Biochemist: A loop tyrosine stands out on this charged, mostly helical face of an MmcQ-like protein from Bacteroidota.

The target: MEAEEIRNYCLNKKGVTEGFPFDETTLVFKVGGKMFLLMALEKQPLVFSAKNTADYNEELREQYSQISGAYHMNKTHWNSIICEGLKPEFIKKLIDDSYQLVYESLTKKIKLEINK

The starting antibody Fv, our first reference: VH: EVQLVQSGAEVKKPGSSVKVSCKASGYTSGRYGFSWVRQAPGQGLEWMGEINILSKSPYYAQKFQGRVTITADESTSTAYMELSSLRSEDTAVYYCARTPYSNRYYFQYWGQGTLVTVSS VL: NFMLTQPHSVSESPGKTVTISCTRSSGKSRKLRVQWYQQRPGSAPTTVIYRNNKRPSGVPDRFSGSIDSSSNSASLTISGLKTEDEADYYCQSYVIDDFDIVFGGGTKLTVL

Co-folded model of the target and the binder:
């Protein structure tokens, strides 16, 4: 998947915003004000960071050399994911997982606002 | 504890379709998935597909691609499986199972099963 | 795709130990990950082992699971056999990026 495809996939989700809160090259996607995906636009091959559960992250990192603990994030829950060699549907699933985890951490008020 | 209750047994003609429902009670948060597994008489378990209750993104086993449609209603915590173009070899017990978010391959809770009989 | 091979049947006496094997077909480089399900006659399956060796709440510790990477196989071990353990046992495995889930053919455990 290319960076623009990932961007469009993230933006099609409810309550998603994008921005550059840290620098000019790290595109960040948020749901309800919380980050769920970071994409390094200048890196080749393309890399993004996404959240998953501790148990699943252990399995993902064992199975895929493309997947490791995120360098600047909580490594228990955040992965660094190299897109090269991964199937698009698998990348989409990893994005969905991160969105869902962050969405579920939101307050009921924020969830209601997103679903209006 | 989560309980899964499926719709009742059905008798169908070849060429028709069947839609089986699976309602989860107890824990209702959107951090889970439903998977569908069937078992023909005297045979083993066969995975058909899955859906995440929140994203509503289904994934189907290759064998059933084009014949199976899996949907979900988050407001009622209910998943549905529809199998079209039924044949006699589709006679089976159809199970739903609920998966935890942390392991979509772990069928943690199982429904009671729905017998679908396809006969002429 | 891959296959999981289980023995058709096994039997053992109450109080003894039985091991049920599950062998993945060759040609897969991914690490083997399995769940184990118990199905009593006329009942839905229930999970007895997930992610190779973990037990769900309520499953007795006499149920255990293991992996042998050199033989590309998994094992379910049931110690202190009870007559209530008489059931069909299915292993299940997967390849994460293919989204496919595969069951073994099942093993009928008879407790004599």
């Amino acid at each position: 998947m290319e960076a623009e495809e990932i961007r469009n996939y993230c933006l099609n989700k409810k309550g998603v915003t994008e921005g550059f809160p840290f620098d000019e090259t790290t595109l960040v996607f948020k749901v309800g004000g919380k980050m769920f995906l970071l994409m390094a636009l200048e890196k080749q091959p393309l890399v993004f960071s996404a959240k998953n559960t501790a148990d699943y992250n252990e399995e993902l990192r064992e199975q895929y050399s493309q997947i490791s603990g995120a360098y600047h994030m909580n490594k228990t829950h955040w992965n660094s994911i190299i897109c090269e060699g991964l199937k698009p549907e698998f990348i989409k699933k990893l994005i969905d997982d991160s969105y869902q985890l962050v969405y579920e951490s939101l307050t009921k008020k924020i969830k209601l606002e997103i679903n209006k | 504890e989560v309980q899964l209750v499926q719709s009742g047994a059905e008798v169908k003609k070849p060429g028709s379709s069947v839609k089986v429902s699976c309602k989860a009670s107890g824990y209702t948060s959107g951090r889970y998935g439903f998977s569908w597994v069937r078992q023909a008489p005297g045979q083993g378990l066969e995975w058909m597909g899955e859906i995440n209750i929140l994203s509503k993104s289904p994934y189907y086993a290759q064998k059933f691609q084009g014949r199976v449609t899996i949907t979900a209603d988050e407001s009622t915590s209910t998943a549905y499986m529809e199998l079209s173009s039924l044949r006699s070899e589709d006679t089976a017990v159809y199970y739903c199972a609920r998966t935890p978010y942390s392991n979509r391959y772990y069928f943690q809770y199982w429904g009671q099963g729905t017998l679908v009989t396809v006969s002429s | 795709n891959f296959m999981l091979t289980q023995p058709h049947s096994v039997s053992e006496s109450p109080g003894k130990t039985v091991t049920i094997s599950c062998t993945r077909s060759s040609g897969k480089s991914r690490k083997l990950r399995v769940q184990w399900y118990q199905q009593r006659p006329g009942s839905a399956p229930t999970t007895v082992i997930y992610r190779n060796n973990k037990r769900p709440s309520g499953v007795p510790d006499r149920f255990s699971g293991s992996i042998d990477s050199s033989s590309n196989s998994a094992s379910l071990t049931i110690s202190g056999l009870k007559t209530e353990d008489e059931a069909d046992y299915y292993c299940q495995s997967y390849v994460i990026d293919d989204f496919d889930i595969v069951f073994g053919g099942g093993t009928k455990l008879t407790v004599l």

Structural biologist: That is Y64. Numbering runs sequentially along each chain; antibody residues are labelled heavy or light, and the rest are the target's. Every structure and binding effect here is computed, not measured.

Biochemist: Heavy Y101 lies against T53, D97, Q100 and L101; light Y94 hydrogen-bonds to E59. Give me a call on heavy Y101K/light Y94K: keep, cut, or indifferent?

Structural biologist: Cut; predicted binding worsens sharply. No reliable pose emerges, but lysines may poorly replace the rings' packing.

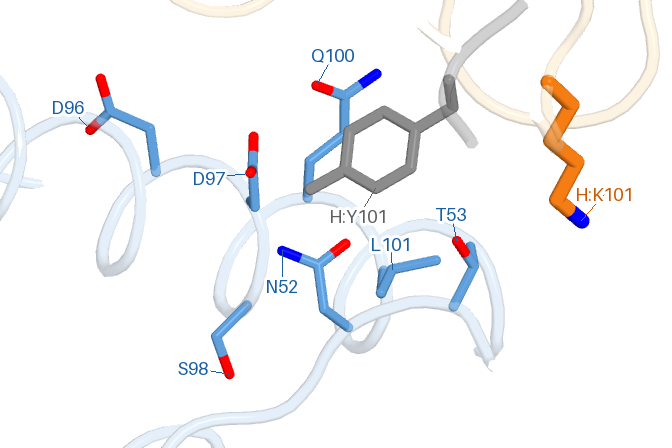
Heavy Y101K near T53 and L101, with the old side chain gray, the new orange and target residues blue. These views use one predicted model apiece and draw its polar contacts as dashes; the discussion ignores those that don't recur across predictions.

Biochemist: Light R30 touches Y64 and bonds to Q63's backbone; light R33 salt-bridges E62. With light R30S/R33G, is binding tightened or loosened?

Structural biologist: Greatly loosened, the prediction says. The geometry is uncertain; losing positive charge beside an acidic helix plausibly hurts.

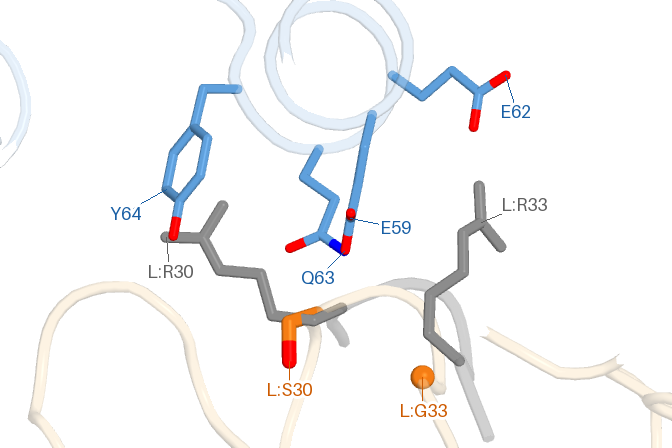
Light R30S/R33G beside E62, Q63 and Y64.

Biochemist: Heavy L54 meets Q100 and Y103; light F99 meets E89 and K93. Would heavy L54F/light F99R be a gain or a loss?

Structural biologist: A predicted loss, without trustworthy contacts. Phenylalanine might crowd the helix, or arginine repel K93.

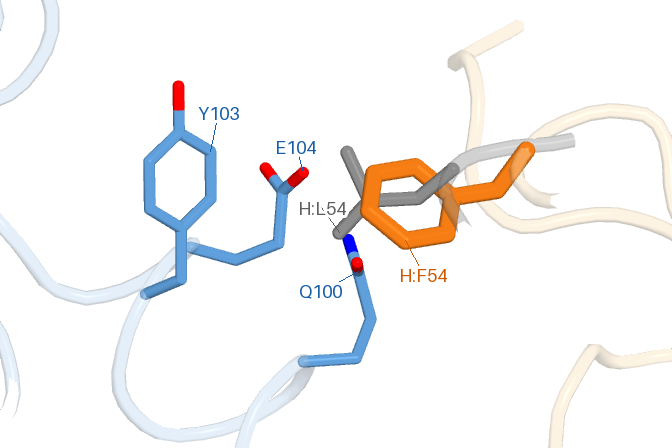
Heavy L54F beside Q100 and Y103.

Biochemist: Heavy R31 rests on E104, light R30 on Y64. After heavy R31S/light R30G, how well does the antibody bind?

Structural biologist: Less well, by prediction. Its placement is unclear, but short residues presumably cannot match the arginines' reach.

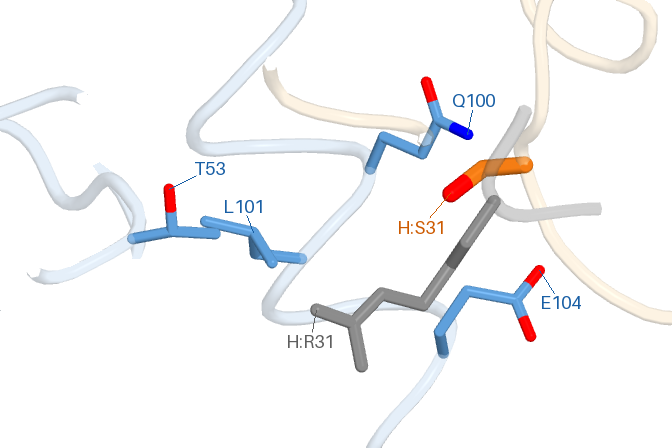
Heavy R31S near Q100 and E104.

Biochemist: Heavy Y101A/light R30G removes the ring against L101 and the arginine against Y64. Keep or cut?

Structural biologist: Cut; computed binding worsens. I suspect lost packing, though no dependable structure shows it.

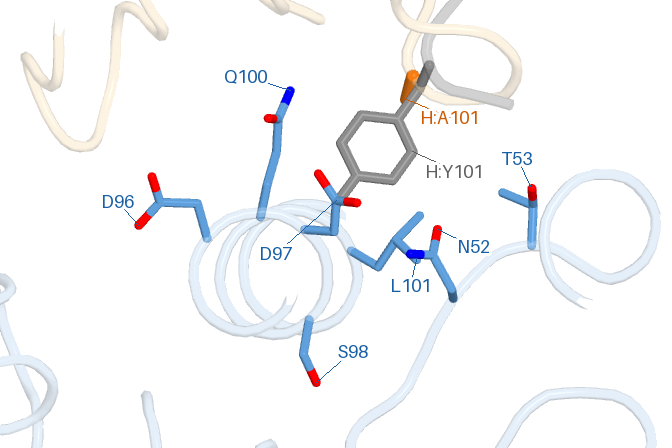
Heavy Y101A near T53, Q100 and L101.

Biochemist: Heavy S102 grazes T53 and Y56, light D97 hydrogen-bonds to Y64, and light F99 contacts K93. Does heavy S102Y/light D97Y/light F99L tighten or loosen binding?

Structural biologist: It loosens it in the model. The new contacts are too uncertain to assign blame.

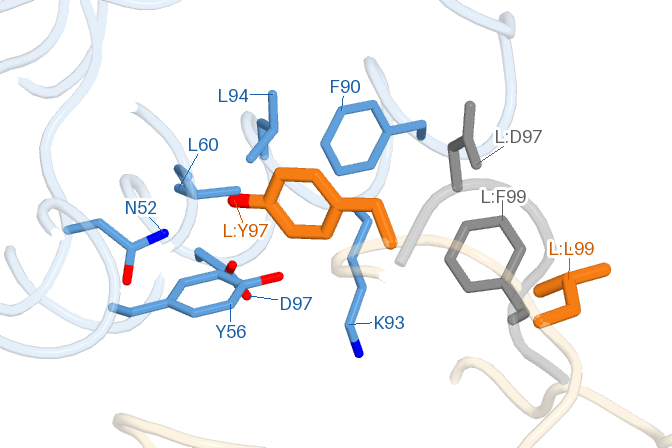
Light D97Y/F99L near F90 and K93.

Biochemist: Heavy L54 sits against Y103; light R51 pairs with E58 and bonds to D55's backbone. Is heavy L54W/light R51Y a gain or a loss?

Structural biologist: A large predicted loss, with no settled pose. Excess bulk or the missing salt bridge could be responsible.

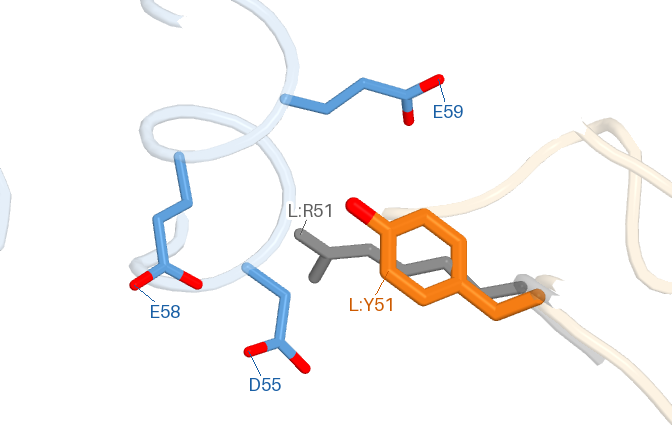
Light R51Y beside D55 and E58.

Biochemist: Heavy R31K/light R30G/light F99Y alters residues touching E104, Y64 and K93, respectively. How well does this mutant bind?

Structural biologist: It is expected to bind less well, and its contacts are unresolved. Losing light R30 is a recurring suspect, though never isolated.

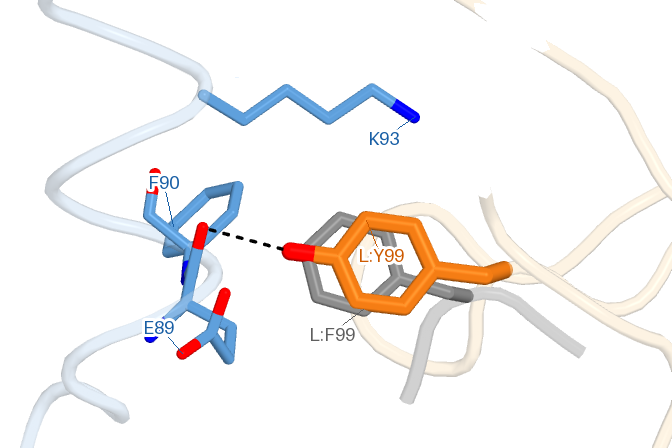
Light F99Y near E89, F90 and K93.

Biochemist: Heavy Y101L/heavy S102Y/light D97H changes the ring on L101, the serine near Y56 and the aspartate bonded to Y64. Your call?

Structural biologist: Cut; modelled binding falls steeply. Lacking a credible pose, I can only guess that the ring or aspartate is missed.

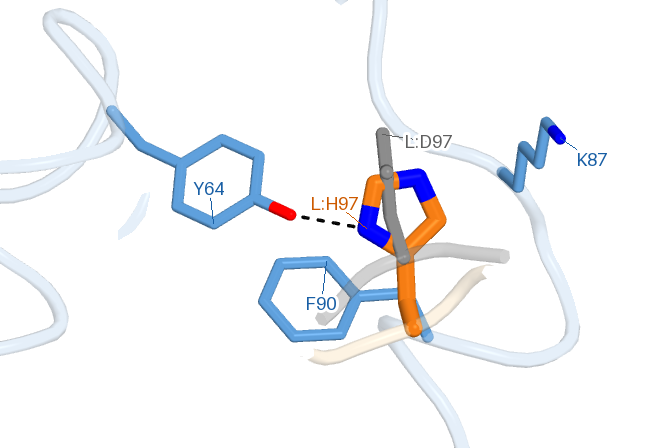
Light D97H beside Y64, K87 and F90.

Biochemist: Heavy E50 salt-bridges K93; light D97 nestles among Y64, K87 and F90. With heavy E50Y/light D97L, tightened or loosened?

Structural biologist: Much loosened, as computed. The arrangement is doubtful, but removing acids near two lysines probably costs attraction.

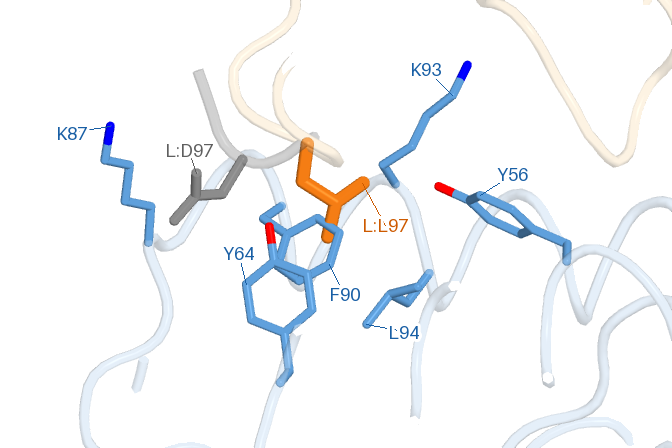
Light D97L near Y64, K87 and F90.

Biochemist: Heavy S57 has no lasting contact; heavy Y59 leans on K93. Would heavy S57E/Y59R be a gain or a loss?

Structural biologist: A severe predicted loss. No firm pose explains it, though arginine beside K93 may be repelled.

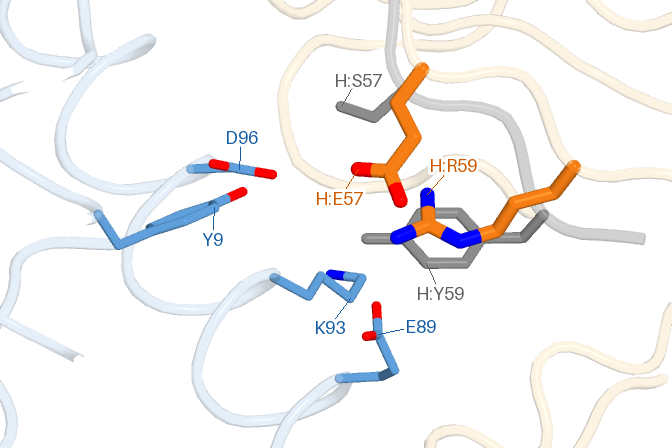
Heavy S57E/Y59R near K93 and D96.

Biochemist: Heavy G30's backbone bonds to Q100, heavy S55 has no stable partner, and light I96 touches E59, L60, Y64 and F90. How well does heavy G30T/heavy S55L/light I96P bind?

Structural biologist: Far better, by prediction, so it becomes the reference. Heavy T30 keeps the backbone bond and adds a hydrogen bond to E104, while heavy L55 settles against D96 and Y99. Light P96 retains Y64 and F90, and heavy S102 now engages the target's N52 and Y56. Broader helix coverage and a proline-stiffened loop may both help, but their contributions cannot be separated.

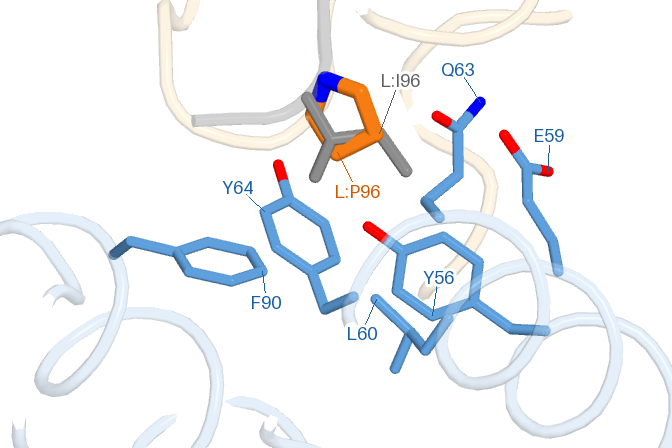
Light I96P near E59, Y64 and F90.

Biochemist: Heavy R104 only brushes K93; light D97 hydrogen-bonds to Y64 and K87. Heavy R104K/light D97A: keep, cut, or indifferent?

Structural biologist: Cut; predicted binding worsens. Heavy K104 finds no steady partner. Light A97 keeps its backbone bond to Y64 but loses the side-chain bond and the K87 contact. Those losses, with others at heavy S102 and light R30, may outweigh new contacts from heavy E50 and heavy Y59 to K93.

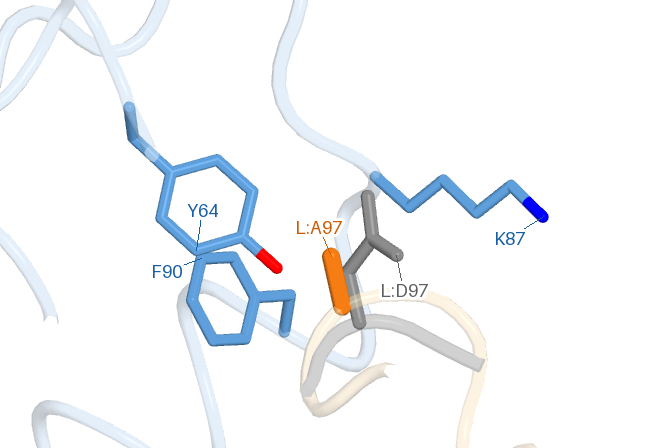
Light D97A beside Y64, K87 and F90.

Biochemist: Heavy S57 still lacks a partner, and heavy R104 skims K93. Does heavy S57T/R104F tighten or loosen binding?

Structural biologist: It tightens it in the model, giving a new reference. Heavy F104 lies against D55, Y56 and E59, heavy T57 just reaches D96, and heavy N103 bonds to the target's K93 and D97. Heavy S102 loses its recent contacts, and light R51 its bond to D55's backbone. Trading an underused charge for aromatic packing is the likelier explanation, although threonine could contribute.

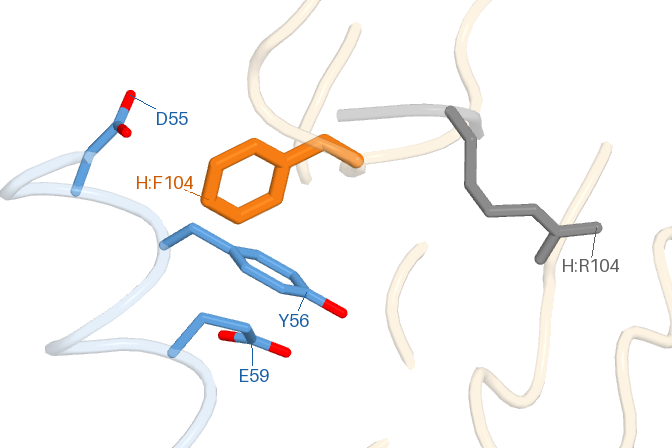
Heavy R104F beside D55, Y56 and E59.

Biochemist: Heavy Y101 now contacts T53 and L101, heavy S102 grazes T53, D55 and Y56, and heavy N103 has those new bonds. Is heavy Y101A/S102Y/N103Y a gain or a loss?

Structural biologist: A computed loss. Heavy Y102 bonds to L101's backbone, and heavy Y103 engages T53, D55 and Y56, but heavy A101 hardly reaches the target. The added rings apparently cannot repay the lost ring and asparagine bonds.

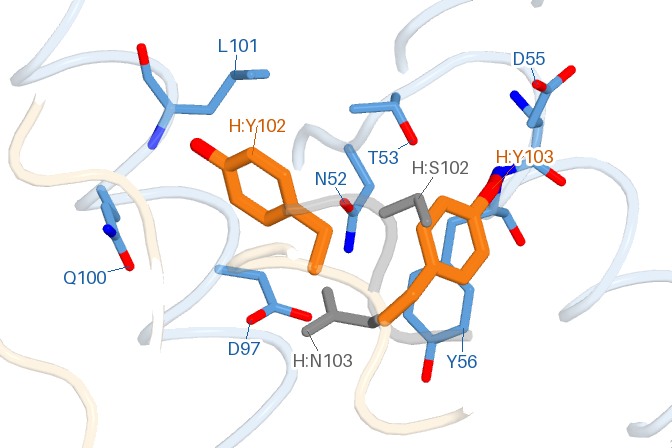
Heavy S102Y/N103Y near T53, Y56 and L101.

Biochemist: Heavy G33 makes no consistent contact, and heavy S102 only glancing ones. After heavy G33S/S102Y, how well does it bind?

Structural biologist: Better, the prediction says, so both carry forward. Heavy Y102 packs against the target's D97 and Q100, bonds to the backbones of that aspartate and L101, and uses its own backbone to bond to K93. Heavy N103 shifts its bonds to the target's N52 and T53. Heavy S33 still has no partner, though it might shape the loops. The earlier losing mutants with heavy S102Y also replace heavy Y101 or light D97, so any benefit may depend on keeping those.

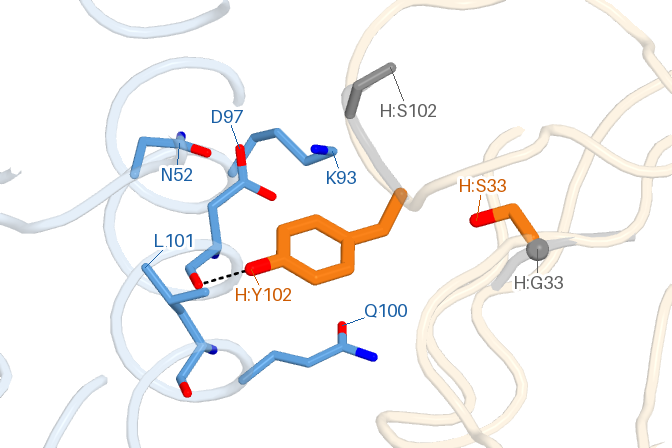
Heavy G33S/S102Y with target K93, D97, Q100 and L101.

Biochemist: Which design is best overall?

Structural biologist: That one, predicted to bind far better than the start. It carries heavy G30T/G33S/S55L/S57T/S102Y/R104F and light I96P.

Its sequence: VH: EVQLVQSGAEVKKPGSSVKVSCKASGYTSTRYSFSWVRQAPGQGLEWMGEINILLKTPYYAQKFQGRVTITADESTSTAYMELSSLRSEDTAVYYCARTPYYNFYYFQYWGQGTLVTVSS VL: NFMLTQPHSVSESPGKTVTISCTRSSGKSRKLRVQWYQQRPGSAPTTVIYRNNKRPSGVPDRFSGSIDSSSNSASLTISGLKTEDEADYYCQSYVPDDFDIVFGGGTKLTVL

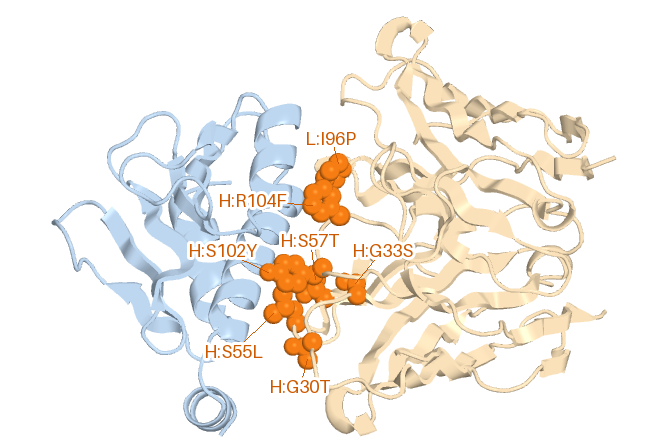
The final complex, target pale blue and antibody pale orange, with side chains changed from the start as orange spheres.

Biochemist: So what does this target want?

Structural biologist: The predictions favor aromatics at heavy 101, 102 and 104, covering T53, Q100 and Y56, with a hydrogen-bonding asparagine at heavy 103. Along the helix from D96 to E104, they favor leucines at heavy 54 and 55 and a small hydroxyl side chain at heavy 30.

From the light chain they favor complementary charge: arginines at light 30, 33 and 51 along the acidic stretch from D55 to Y64, and aspartates at light 97 and 98 toward Y64 and K87. Proline at light 96 and phenylalanine at light 99 cover F90.

Because every mutant combines mutations, these preferences are inferences. They argue against stripping the light arginines, replacing heavy Y101, light D97 or light F99, enlarging heavy L54, or adding positive charge beside K93.